# Side-chain swaps in a minibinder against an anaphase-promoting complex subunit 4-like protein

The target is an anaphase-promoting complex subunit 4-like WD40 domain-containing protein from Euteleostomi.

Target sequence: KLWLCWFLKIIVCTQIKKTGRTNYPELKPVQSINAHPSNCICIKFDPMGKYFATGSADALVSLWDVDELVCVRCFSRLDWPVRTLSFSHDGKMLASASEDHFIDIAEVETGDKLWEVQCESPTFTVAWHPKRPLLAFACDDKDGKYNSSREAGTVKLFGLPNDS

Starting binder sequence: HLENMSPEELQALIPELQARMDENEPIAMPLMFEYVDLLAQVNQMEENGDDEADIEARWDELMAVQNQALPVLARMVRIMAQERAARNQ

This is the structural model for those sequences.
Amino acid sequence: KLWLCWFLKIIVCTQIKKTGRTNYPELKPVQSINAHPSNCICIKFDPMGKYFATGSADALVSLWDVDELVCVRCFSRLDWPVRTLSFSHDGKMLASASEDHFIDIAEVETGDKLWEVQCESPTFTVAWHPKRPLLAFACDDKDGKYNSSREAGTVKLFGLPNDS
Amino acid sequence: HLENMSPEELQALIPELQARMDENEPIAMPLMFEYVDLLAQVNQMEENGDDEADIEARWDELMAVQNQALPVLARMVRIMAQERAARNQ
């Protein structure tokens, strides 16, 4: 439902503003005074509905607990506005991408960097396989320089060696 | 669990999840409108430089509406996650 995502974005931005009024010490500070509603440009939900993640125009990825509606962690490894997010099928990994020439793959529960998938051009979409730890991503049109027979954005795959 | 369901069971689950979503929408929608209205009031009062005690009281009202909305919003998010998972099987 589009209105549900819109409402959640409003609530997220309102919570960030309220945190600046210093009443929520348990929130890890985003330290961003730029947490405006217009800065939240993408939202994605984990497969179990425990968390959702937001990507902002100031390159910040934030992880939110659905039940408590609190920010539990932030990921700041991207340098450009966050274009796309995807949770892995088991909810343990979060892929995020921007105009950076890499995709950040983080462990949801710890925030640790798991992988940095290199790209020759910016990635406009990422999506995890629904059953396997396999990430599909598509890069901007300039990716065709080593696949000269392909003109549109090429879909690429990144997967873990134990496909379990 | 979705991984244990037959294709026929998964296809029957999706309309059930959609119906449960539709049941929650009338509960959540009025709360959304009240929330947006209170948020607009808080923003206007802060811009006007109104008395801080009055602004804080309005913030308390906004948070009370948020607390009323959270259970239904969380339920709707979980339904949406289940529907997406069922479609990906």
């Amino acid at each position: 439902k589009l209105w549900l995502c819109w409402f959640l974005k409003i609530i997220v931005c309102t919570q960030i503003k309220k945190t600046g009024r210093t009443n929520y010490p348990e929130l890890k500070p985003v330290q961003s005074i730029n947490a405006h509603p217009s800065n939240c440009i993408c939202i994605k939900f984990d497969p179990m509905g425990k968390y959702f993640a937001t990507g902002s125009a100031d390159a910040l990825v934030s992880l939110w607990d659905v039940d408590e509606l609190v920010c539990v962690r932030c990921f700041s490894r991207l340098d450009w506005p966050v274009r796309t997010l995807s949770f892995s099928h088991d909810g343990k990994m979060l892929a995020s991408a921007s105009e950076d020439h890499f995709i950040d793959i983080a462990e949801v529960e710890t925030g640790d960097k798991l992988w940095e998938v290199q790209c020759e051009s910016p990635t406009f979409t990422v999506a995890w396989h629904p059953k396997r730890p396999l990430l599909a991503f598509a890069c901007d049109d300039k990716d065709g320089k080593y696949n000269s027979s392909r003109e549109a954005g090429t879909v690429k795959l990144f997967g873990l060696p134990n496909d379990s | 669990h979705l991984e244990n369901m037959s294709p026929e069971e998964l296809q029957a689950l999706i309309p059930e999840l959609q119906a449960r979503m539709d049941e929650n929408e009338p509960i959540a929608m009025p709360l959304m409108f009240e929330y947006v209205d209170l948020l607009a009031q808080v923003n206007q009062m802060e811009e006007n430089g109104d008395d801080e005690a009055d602004i804080e009281a309005r913030w308390d009202e906004l948070m009370a509406v948020q607390n009323q909305a959270l259970p239904v919003l969380a339920r709707m998010v979980r339904i949406m996650a289940q529907e997406r998972a069922a479609r990906n099987q």

All structures and binding effects described here are inferred by computation, not measured.

## Step 1: p.Arg78Ser

Versus the starting design, which is the first incumbent, p.Arg78Ser is predicted to bind worse. Arg78, on the binder's second helix, forms a salt bridge with Asp67 in a target loop. The serine variant cannot be placed on the target with confidence, so its contacts are unknown. Serine is short and uncharged, and loss of the ion pair is the likely cost. Arg78 stays.

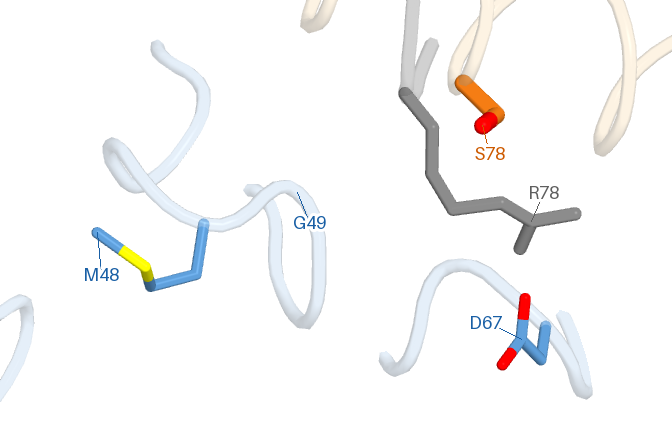
The p.Arg78Ser swap near target Met48, Gly49 and Asp67, with the old side chain in gray, the new one in orange and target residues in blue. These views use one predicted model apiece and draw its polar contacts as dashes; only those that persist from model to model count as bonds in the text.

## Step 2: p.Met63Phe

With p.Met63Phe, the predicted affinity for the target stays about where it was. Met63, on the binder's second helix, rests against Lys18 of a target helix, and phenylalanine does the same. Either nonpolar side chain can cover the hydrocarbon stem of a lysine, and the ring finds no additional partner. The incumbent is unchanged.

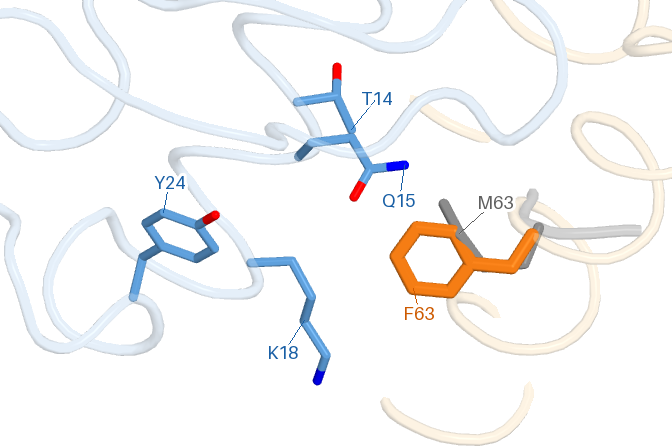
The p.Met63Phe swap with target Thr14, Gln15, Lys18 and Tyr24.

## Step 3: p.Trp59Glu

Engineered into the incumbent, p.Trp59Glu is predicted to loosen binding greatly. Trp59, on the binder's second helix, lies across target Thr14, Lys17, Lys18 and Arg21. The glutamate variant yields no reliable model of the complex. Although an acid might seem suited to such a basic patch, the result suggests that this position needs the broad indole ring, which can cover the long stems of these side chains. Trp59 is retained.

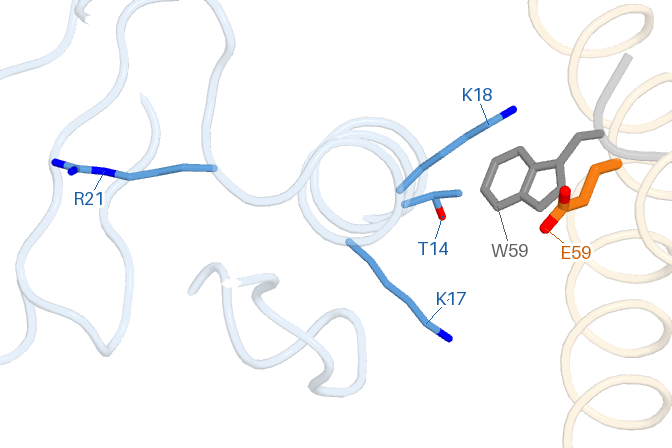
The p.Trp59Glu swap with target Thr14, Lys17, Lys18 and Arg21.

## Step 4: p.Asn88Ser

Versus the incumbent, p.Asn88Ser binds about equally well in the model. Asn88, at the far end of the binder's second helix, sits against Pro130 in a target loop, whereas serine only grazes target Lys131. The Pro130 contact thus appears to contribute little. The swap is not adopted.

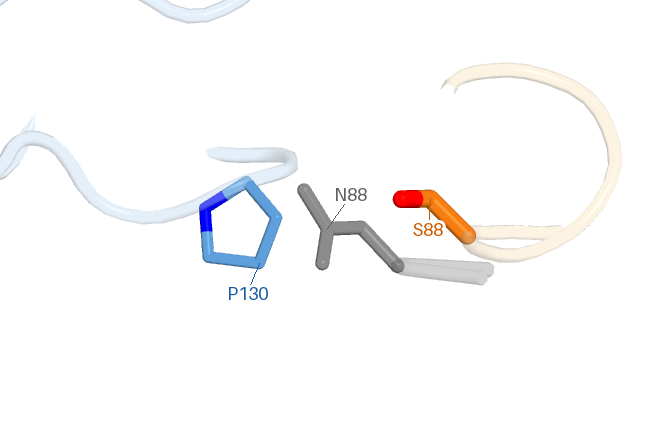
The p.Asn88Ser swap with target Pro130.

## Step 5: p.Gln66Arg

With p.Gln66Arg, the computed affinity rises. Gln66, on the binder's second helix, leans on target Ile11. Arginine instead lies along target Gln15, forms a hydrogen bond with it, and also donates hydrogen bonds to the backbone of target Glu68 and Leu69. Its length and guanidinium group let it link the target helix to a neighboring loop and strand, which probably accounts for the gain.

The improvement comes even though binder Tyr35 loses its packing with target Ile10, and binder Leu39 its packing with target Thr14. The Arg66 design becomes the incumbent.

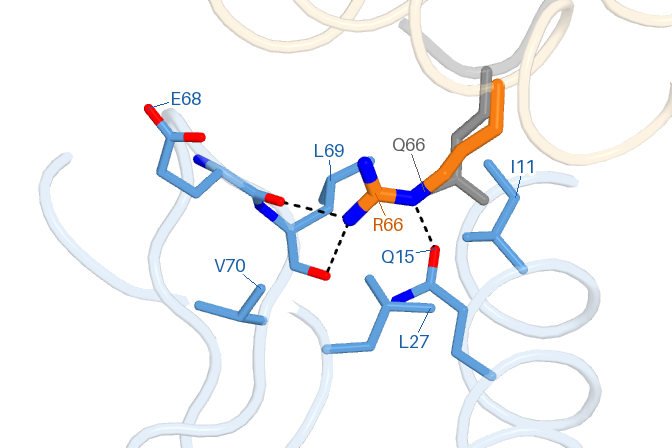
The p.Gln66Arg swap with target Ile11, Gln15, Glu68, Leu69 and Val70.

## Step 6: p.Leu39Arg

Introduced into the incumbent, p.Leu39Arg is expected to weaken binding sharply. Leu39, on the binder's first helix, makes only glancing contact with target Ile10 and Thr14, yet the arginine variant has no dependable bound arrangement. So light a contact does not by itself explain the loss. One possibility is that a long, charged side chain fits poorly against this uncharged part of the target helix. Leu39 stays.

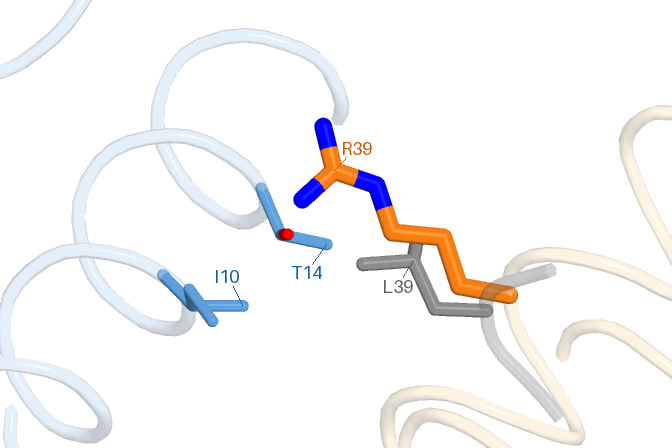
The p.Leu39Arg variant laid onto the earlier design's pose, with target Ile10 and Thr14.

## Step 7: p.Glu46Met

Versus the incumbent, p.Glu46Met is predicted to bind far worse. Glu46, on the binder's first helix, forms salt bridges with target Lys17 and Arg21 in the starting design, though it only brushes them in the incumbent. The position of the methionine variant on the target is uncertain. Removing a negative charge beside basic residues may cost longer-range attraction, but the faint contacts leave the size of the effect unexplained. Glu46 is kept.

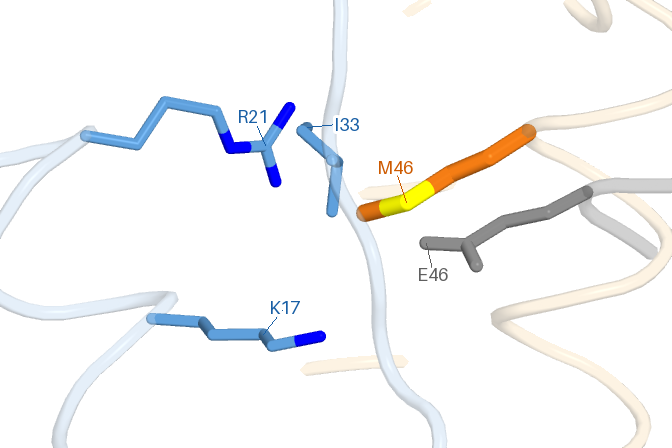
The p.Glu46Met swap with target Lys17, Arg21 and Ile33.

## Step 8: p.Ala69Gly

With p.Ala69Gly, the modelled affinity increases. Neither alanine nor glycine at this position on the binder's second helix holds a persistent contact with the target, and the changes appear elsewhere. Binder Leu70 gains packing with target Glu68, binder Val77 with target Leu8, and binder Arg78 with target Val66. On the first helix, binder Ala28 loses its contact with target Trp3.

Glycine usually destabilizes a helix, but here removing a methyl group may let the second helix settle closer to the target. The incumbent now carries p.Gln66Arg/p.Ala69Gly.

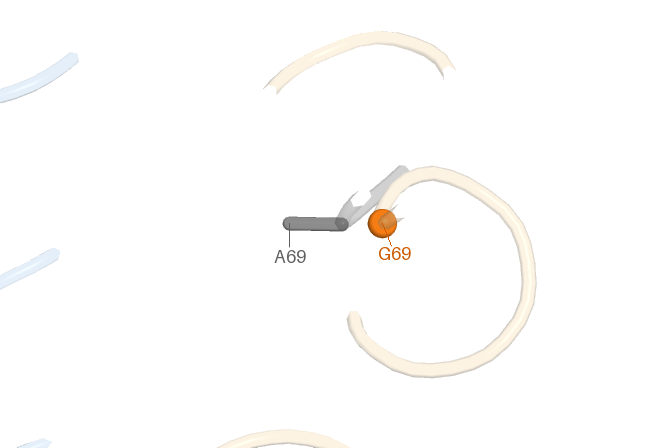
The p.Ala69Gly swap, with no target residue close enough to be drawn.

## Step 9: p.Met32Glu

Engineered into the incumbent, p.Met32Glu causes a large predicted loss of binding. Met32, on the binder's first helix, nestles among target Trp3, Trp6 and Phe7, an aromatic cluster well suited to a flexible, nonpolar side chain. No trustworthy complex emerges with glutamate. Its carboxylate would probably have to shed water among these rings without a compensating charge. Met32 is retained.

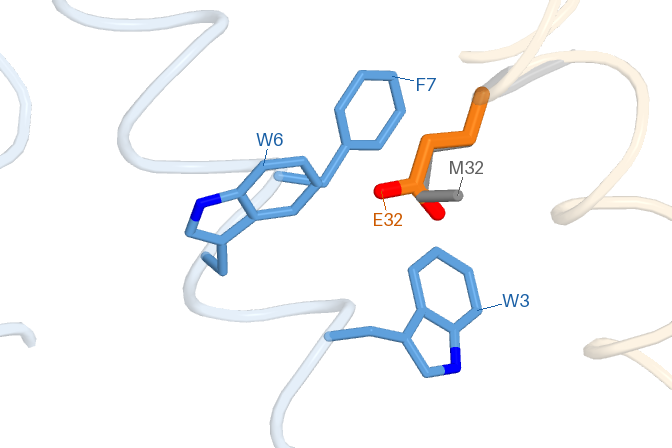
The p.Met32Glu variant laid onto the earlier design's pose, with target Trp3, Trp6 and Phe7.

## Step 10: p.Leu39Arg

Versus the incumbent, which now includes Gly69, p.Leu39Arg is again predicted to bind far worse. Binder Leu39 rests against target Thr14 in this background, and the arginine variant once more lacks a well-defined placement. The loss occurs whether the leucine contact is faint or firm, which suggests that the incoming bulk or charge is the main problem. The incumbent stands.

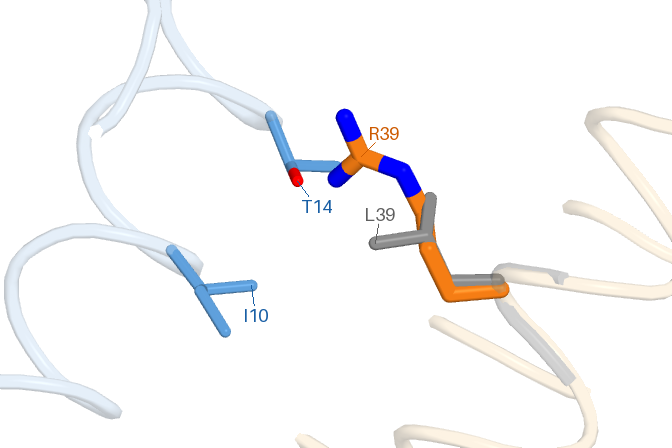
The p.Leu39Arg variant laid onto the earlier design's pose, with target Ile10 and Thr14.

## Step 11: p.Ala74Ile

With p.Ala74Ile, the predicted affinity falls steeply. Ala74, on the binder's second helix, presents its methyl group to Val66 in a target loop. The isoleucine variant cannot be positioned reliably. Isoleucine keeps the nonpolar character but is larger and branches next to the backbone, so it may hold the helix away from the loop. Ala74 stays.

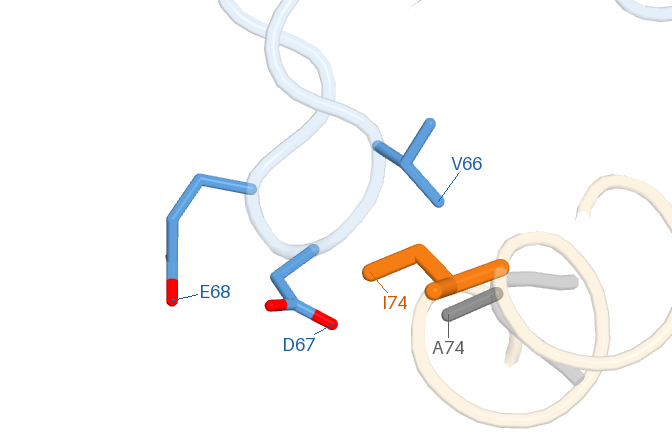
The p.Ala74Ile variant laid onto the earlier design's pose, with target Val66, Asp67 and Glu68.

## Step 12: p.Glu46Thr

Placed in the incumbent, p.Glu46Thr loosens predicted binding. Binder Glu46 forms a salt bridge with target Lys17 in this background, while the shorter, neutral threonine keeps no regular contact with the target. Threonine and methionine differ in size and polarity, but both remove the negative charge, so that charge is probably what the position contributes. The swap is dropped.

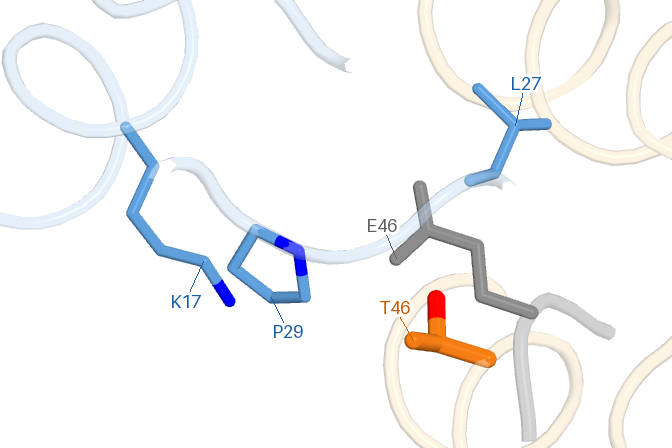
The p.Glu46Thr swap with target Lys17, Leu27 and Pro29.

## Step 13: p.Leu70Met

Versus the incumbent, p.Leu70Met is computed to bind much worse. Leu70, on the binder's second helix, fits against target Glu68 and Leu69, where a loop runs into a strand. The methionine variant gives no confident complex. Leucine's branched shape may suit this surface better than a flexible, straight chain, though the contacts do not explain so large a loss from a conservative swap. Leu70 is kept.

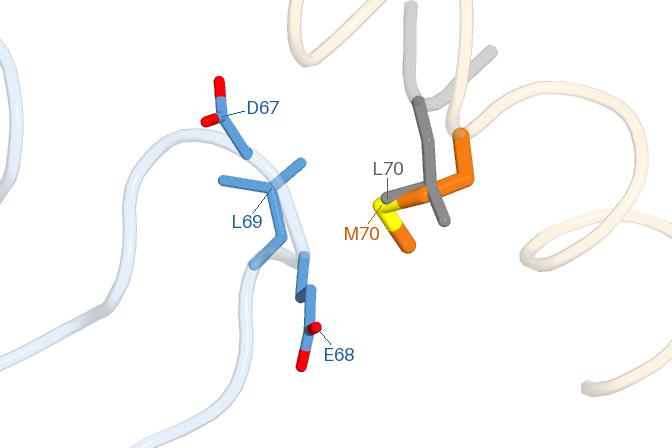
The p.Leu70Met swap with target Asp67, Glu68 and Leu69.

## Step 14: p.Ala81Lys

With p.Ala81Lys, the expected affinity drops sharply. Ala81, on the binder's second helix, lightly touches target Phe45 and Asp46. Lysine could in principle pair with the aspartate, but the variant has no dependable bound structure. A likely reading is that the gap accommodates a methyl group and leaves too little room for a long, charged chain. Ala81 stays.

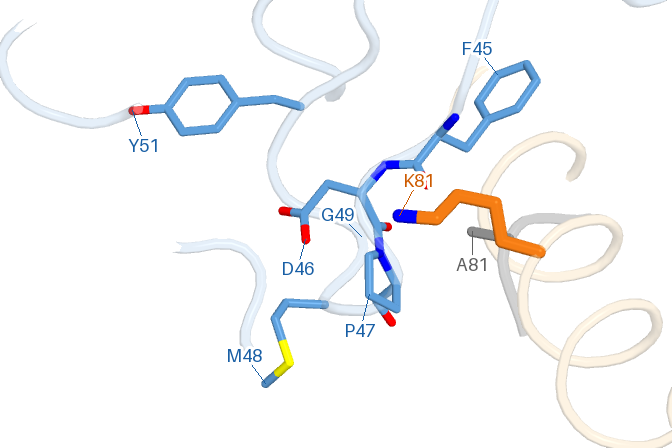
The p.Ala81Lys variant laid onto the earlier design's pose, with target Phe45, Asp46, Pro47, Met48, Gly49 and Tyr51.

## Step 15: p.Met63Phe

Engineered into the incumbent, p.Met63Phe is predicted to tighten binding. Binder Met63 has no lasting target contact in this background, whereas the phenylalanine ring lies against both Gln15 and Lys18 of the target helix.

In step 2, the same swap only replaced one Lys18 contact with another and made no clear difference. Arg66 and Gly69 have entered since then and may have shifted the helix so that the ring fills space methionine leaves open. Their separate roles in this effect are not resolved. The incumbent becomes p.Met63Phe/p.Gln66Arg/p.Ala69Gly.

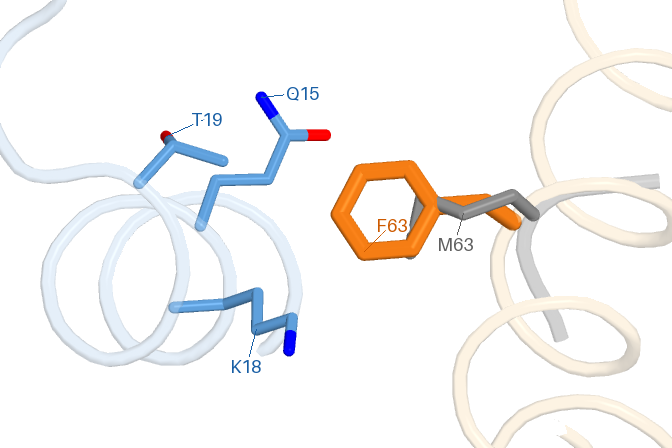
The p.Met63Phe swap with target Gln15, Lys18 and Thr19.

## Step 16: p.Ala74Leu

Versus the incumbent, p.Ala74Leu is predicted to bind far worse. Binder Ala74 still sits against target Val66, and the leucine variant cannot be modelled on the target with confidence. Leucine favors helices and lacks isoleucine's branch next to the backbone, yet it fares similarly. Excess size is therefore the simplest explanation for both results. Ala74 is retained.

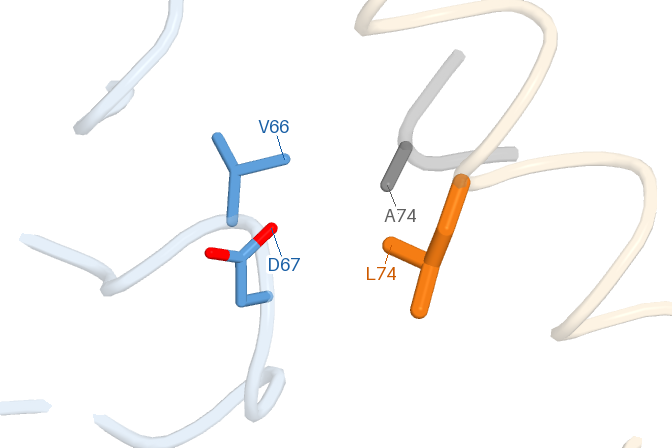
The p.Ala74Leu swap with target Val66 and Asp67.

## Step 17: p.Glu25Leu

With p.Glu25Leu, the computed affinity falls. Glu25, on the binder's first helix, forms a salt bridge with target Lys1, accepts a hydrogen bond from target Trp3 and lies against that tryptophan. Leucine preserves the packing but neither polar interaction, and binder Val36 also loses contact with target Trp6. Nonpolar contact alone appears not to replace what the carboxylate provides. Glu25 stays.

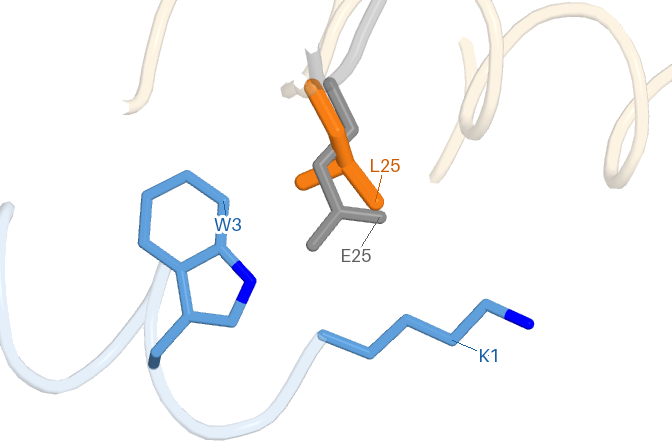
The p.Glu25Leu swap with target Lys1 and Trp3.

## Step 18: p.Arg66Trp

Introduced into the incumbent, p.Arg66Trp greatly weakens predicted binding. Binder Arg66 maintains its packing and hydrogen bond with target Gln15, along with its hydrogen bonds to the backbone of target Glu68 and Leu69. The placement of the tryptophan variant is unreliable. A rigid indole probably cannot reproduce this network and may crowd the site. Together with the earlier gain over glutamine, this points to a need for flexible reach and hydrogen-bond donors. Arg66 is kept.

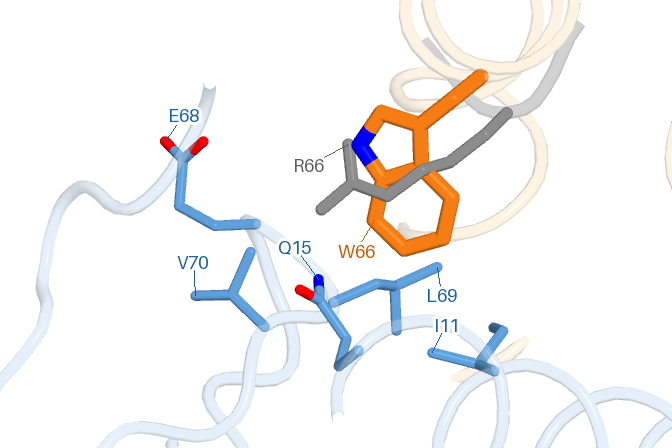
The p.Arg66Trp swap with target Ile11, Gln15, Glu68, Leu69 and Val70.

## Final design

The best design overall is p.Met63Phe/p.Gln66Arg/p.Ala69Gly, with all its swaps on the second helix. It is predicted to bind far better than the starting design, and its interface is modelled with confidence.

Final binder sequence: HLENMSPEELQALIPELQARMDENEPIAMPLMFEYVDLLAQVNQMEENGDDEADIEARWDELFAVRNQGLPVLARMVRIMAQERAARNQ

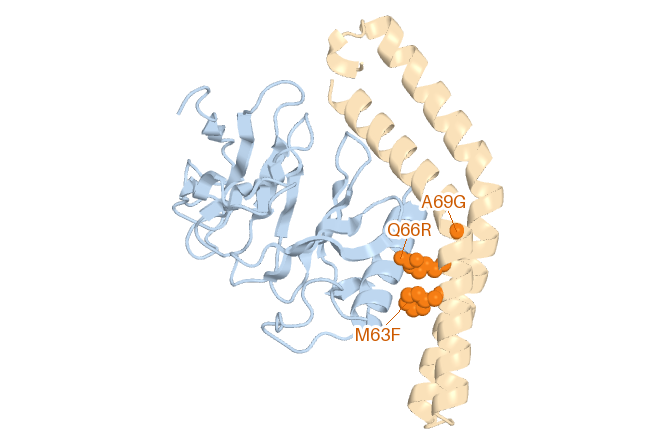
The whole final complex, with the target in pale blue, the binder in pale orange and the side chains that differ from the start as orange spheres.

## What the target wants from a binder

The predictions favor nonpolar side chains along the target helix that runs from Trp3 to Lys18. On the binder, Met32 fills the aromatic cluster, Leu39 meets target Thr14, and Trp59 covers target Thr14 and Lys18. A Phe63 ring helps in the background containing Arg66 and Gly69. Binder Met29, Tyr35, Val36, Leu73, Met76, Val77 and Met80 extend the nonpolar surface, although no swap tests them.

The favored polar residues have specific partners. Binder Arg66 links target Gln15 to the backbone of target Glu68 and Leu69. Binder Glu25, Glu46 and Arg78 pair with target Lys1, Lys17 and Asp67, respectively.

Where the second helix approaches the target's loops, the predictions favor a close fit, with leucine at binder position 70, alanine at 74 and 81, and glycine acting indirectly at 69. Binder position 88 tolerates serine as well as asparagine. The models argue against charged replacements at binder positions 32, 39, 59 and 81, added bulk at 74, methionine at 70, tryptophan at 66, and loss of the charges at 25, 46 and 78.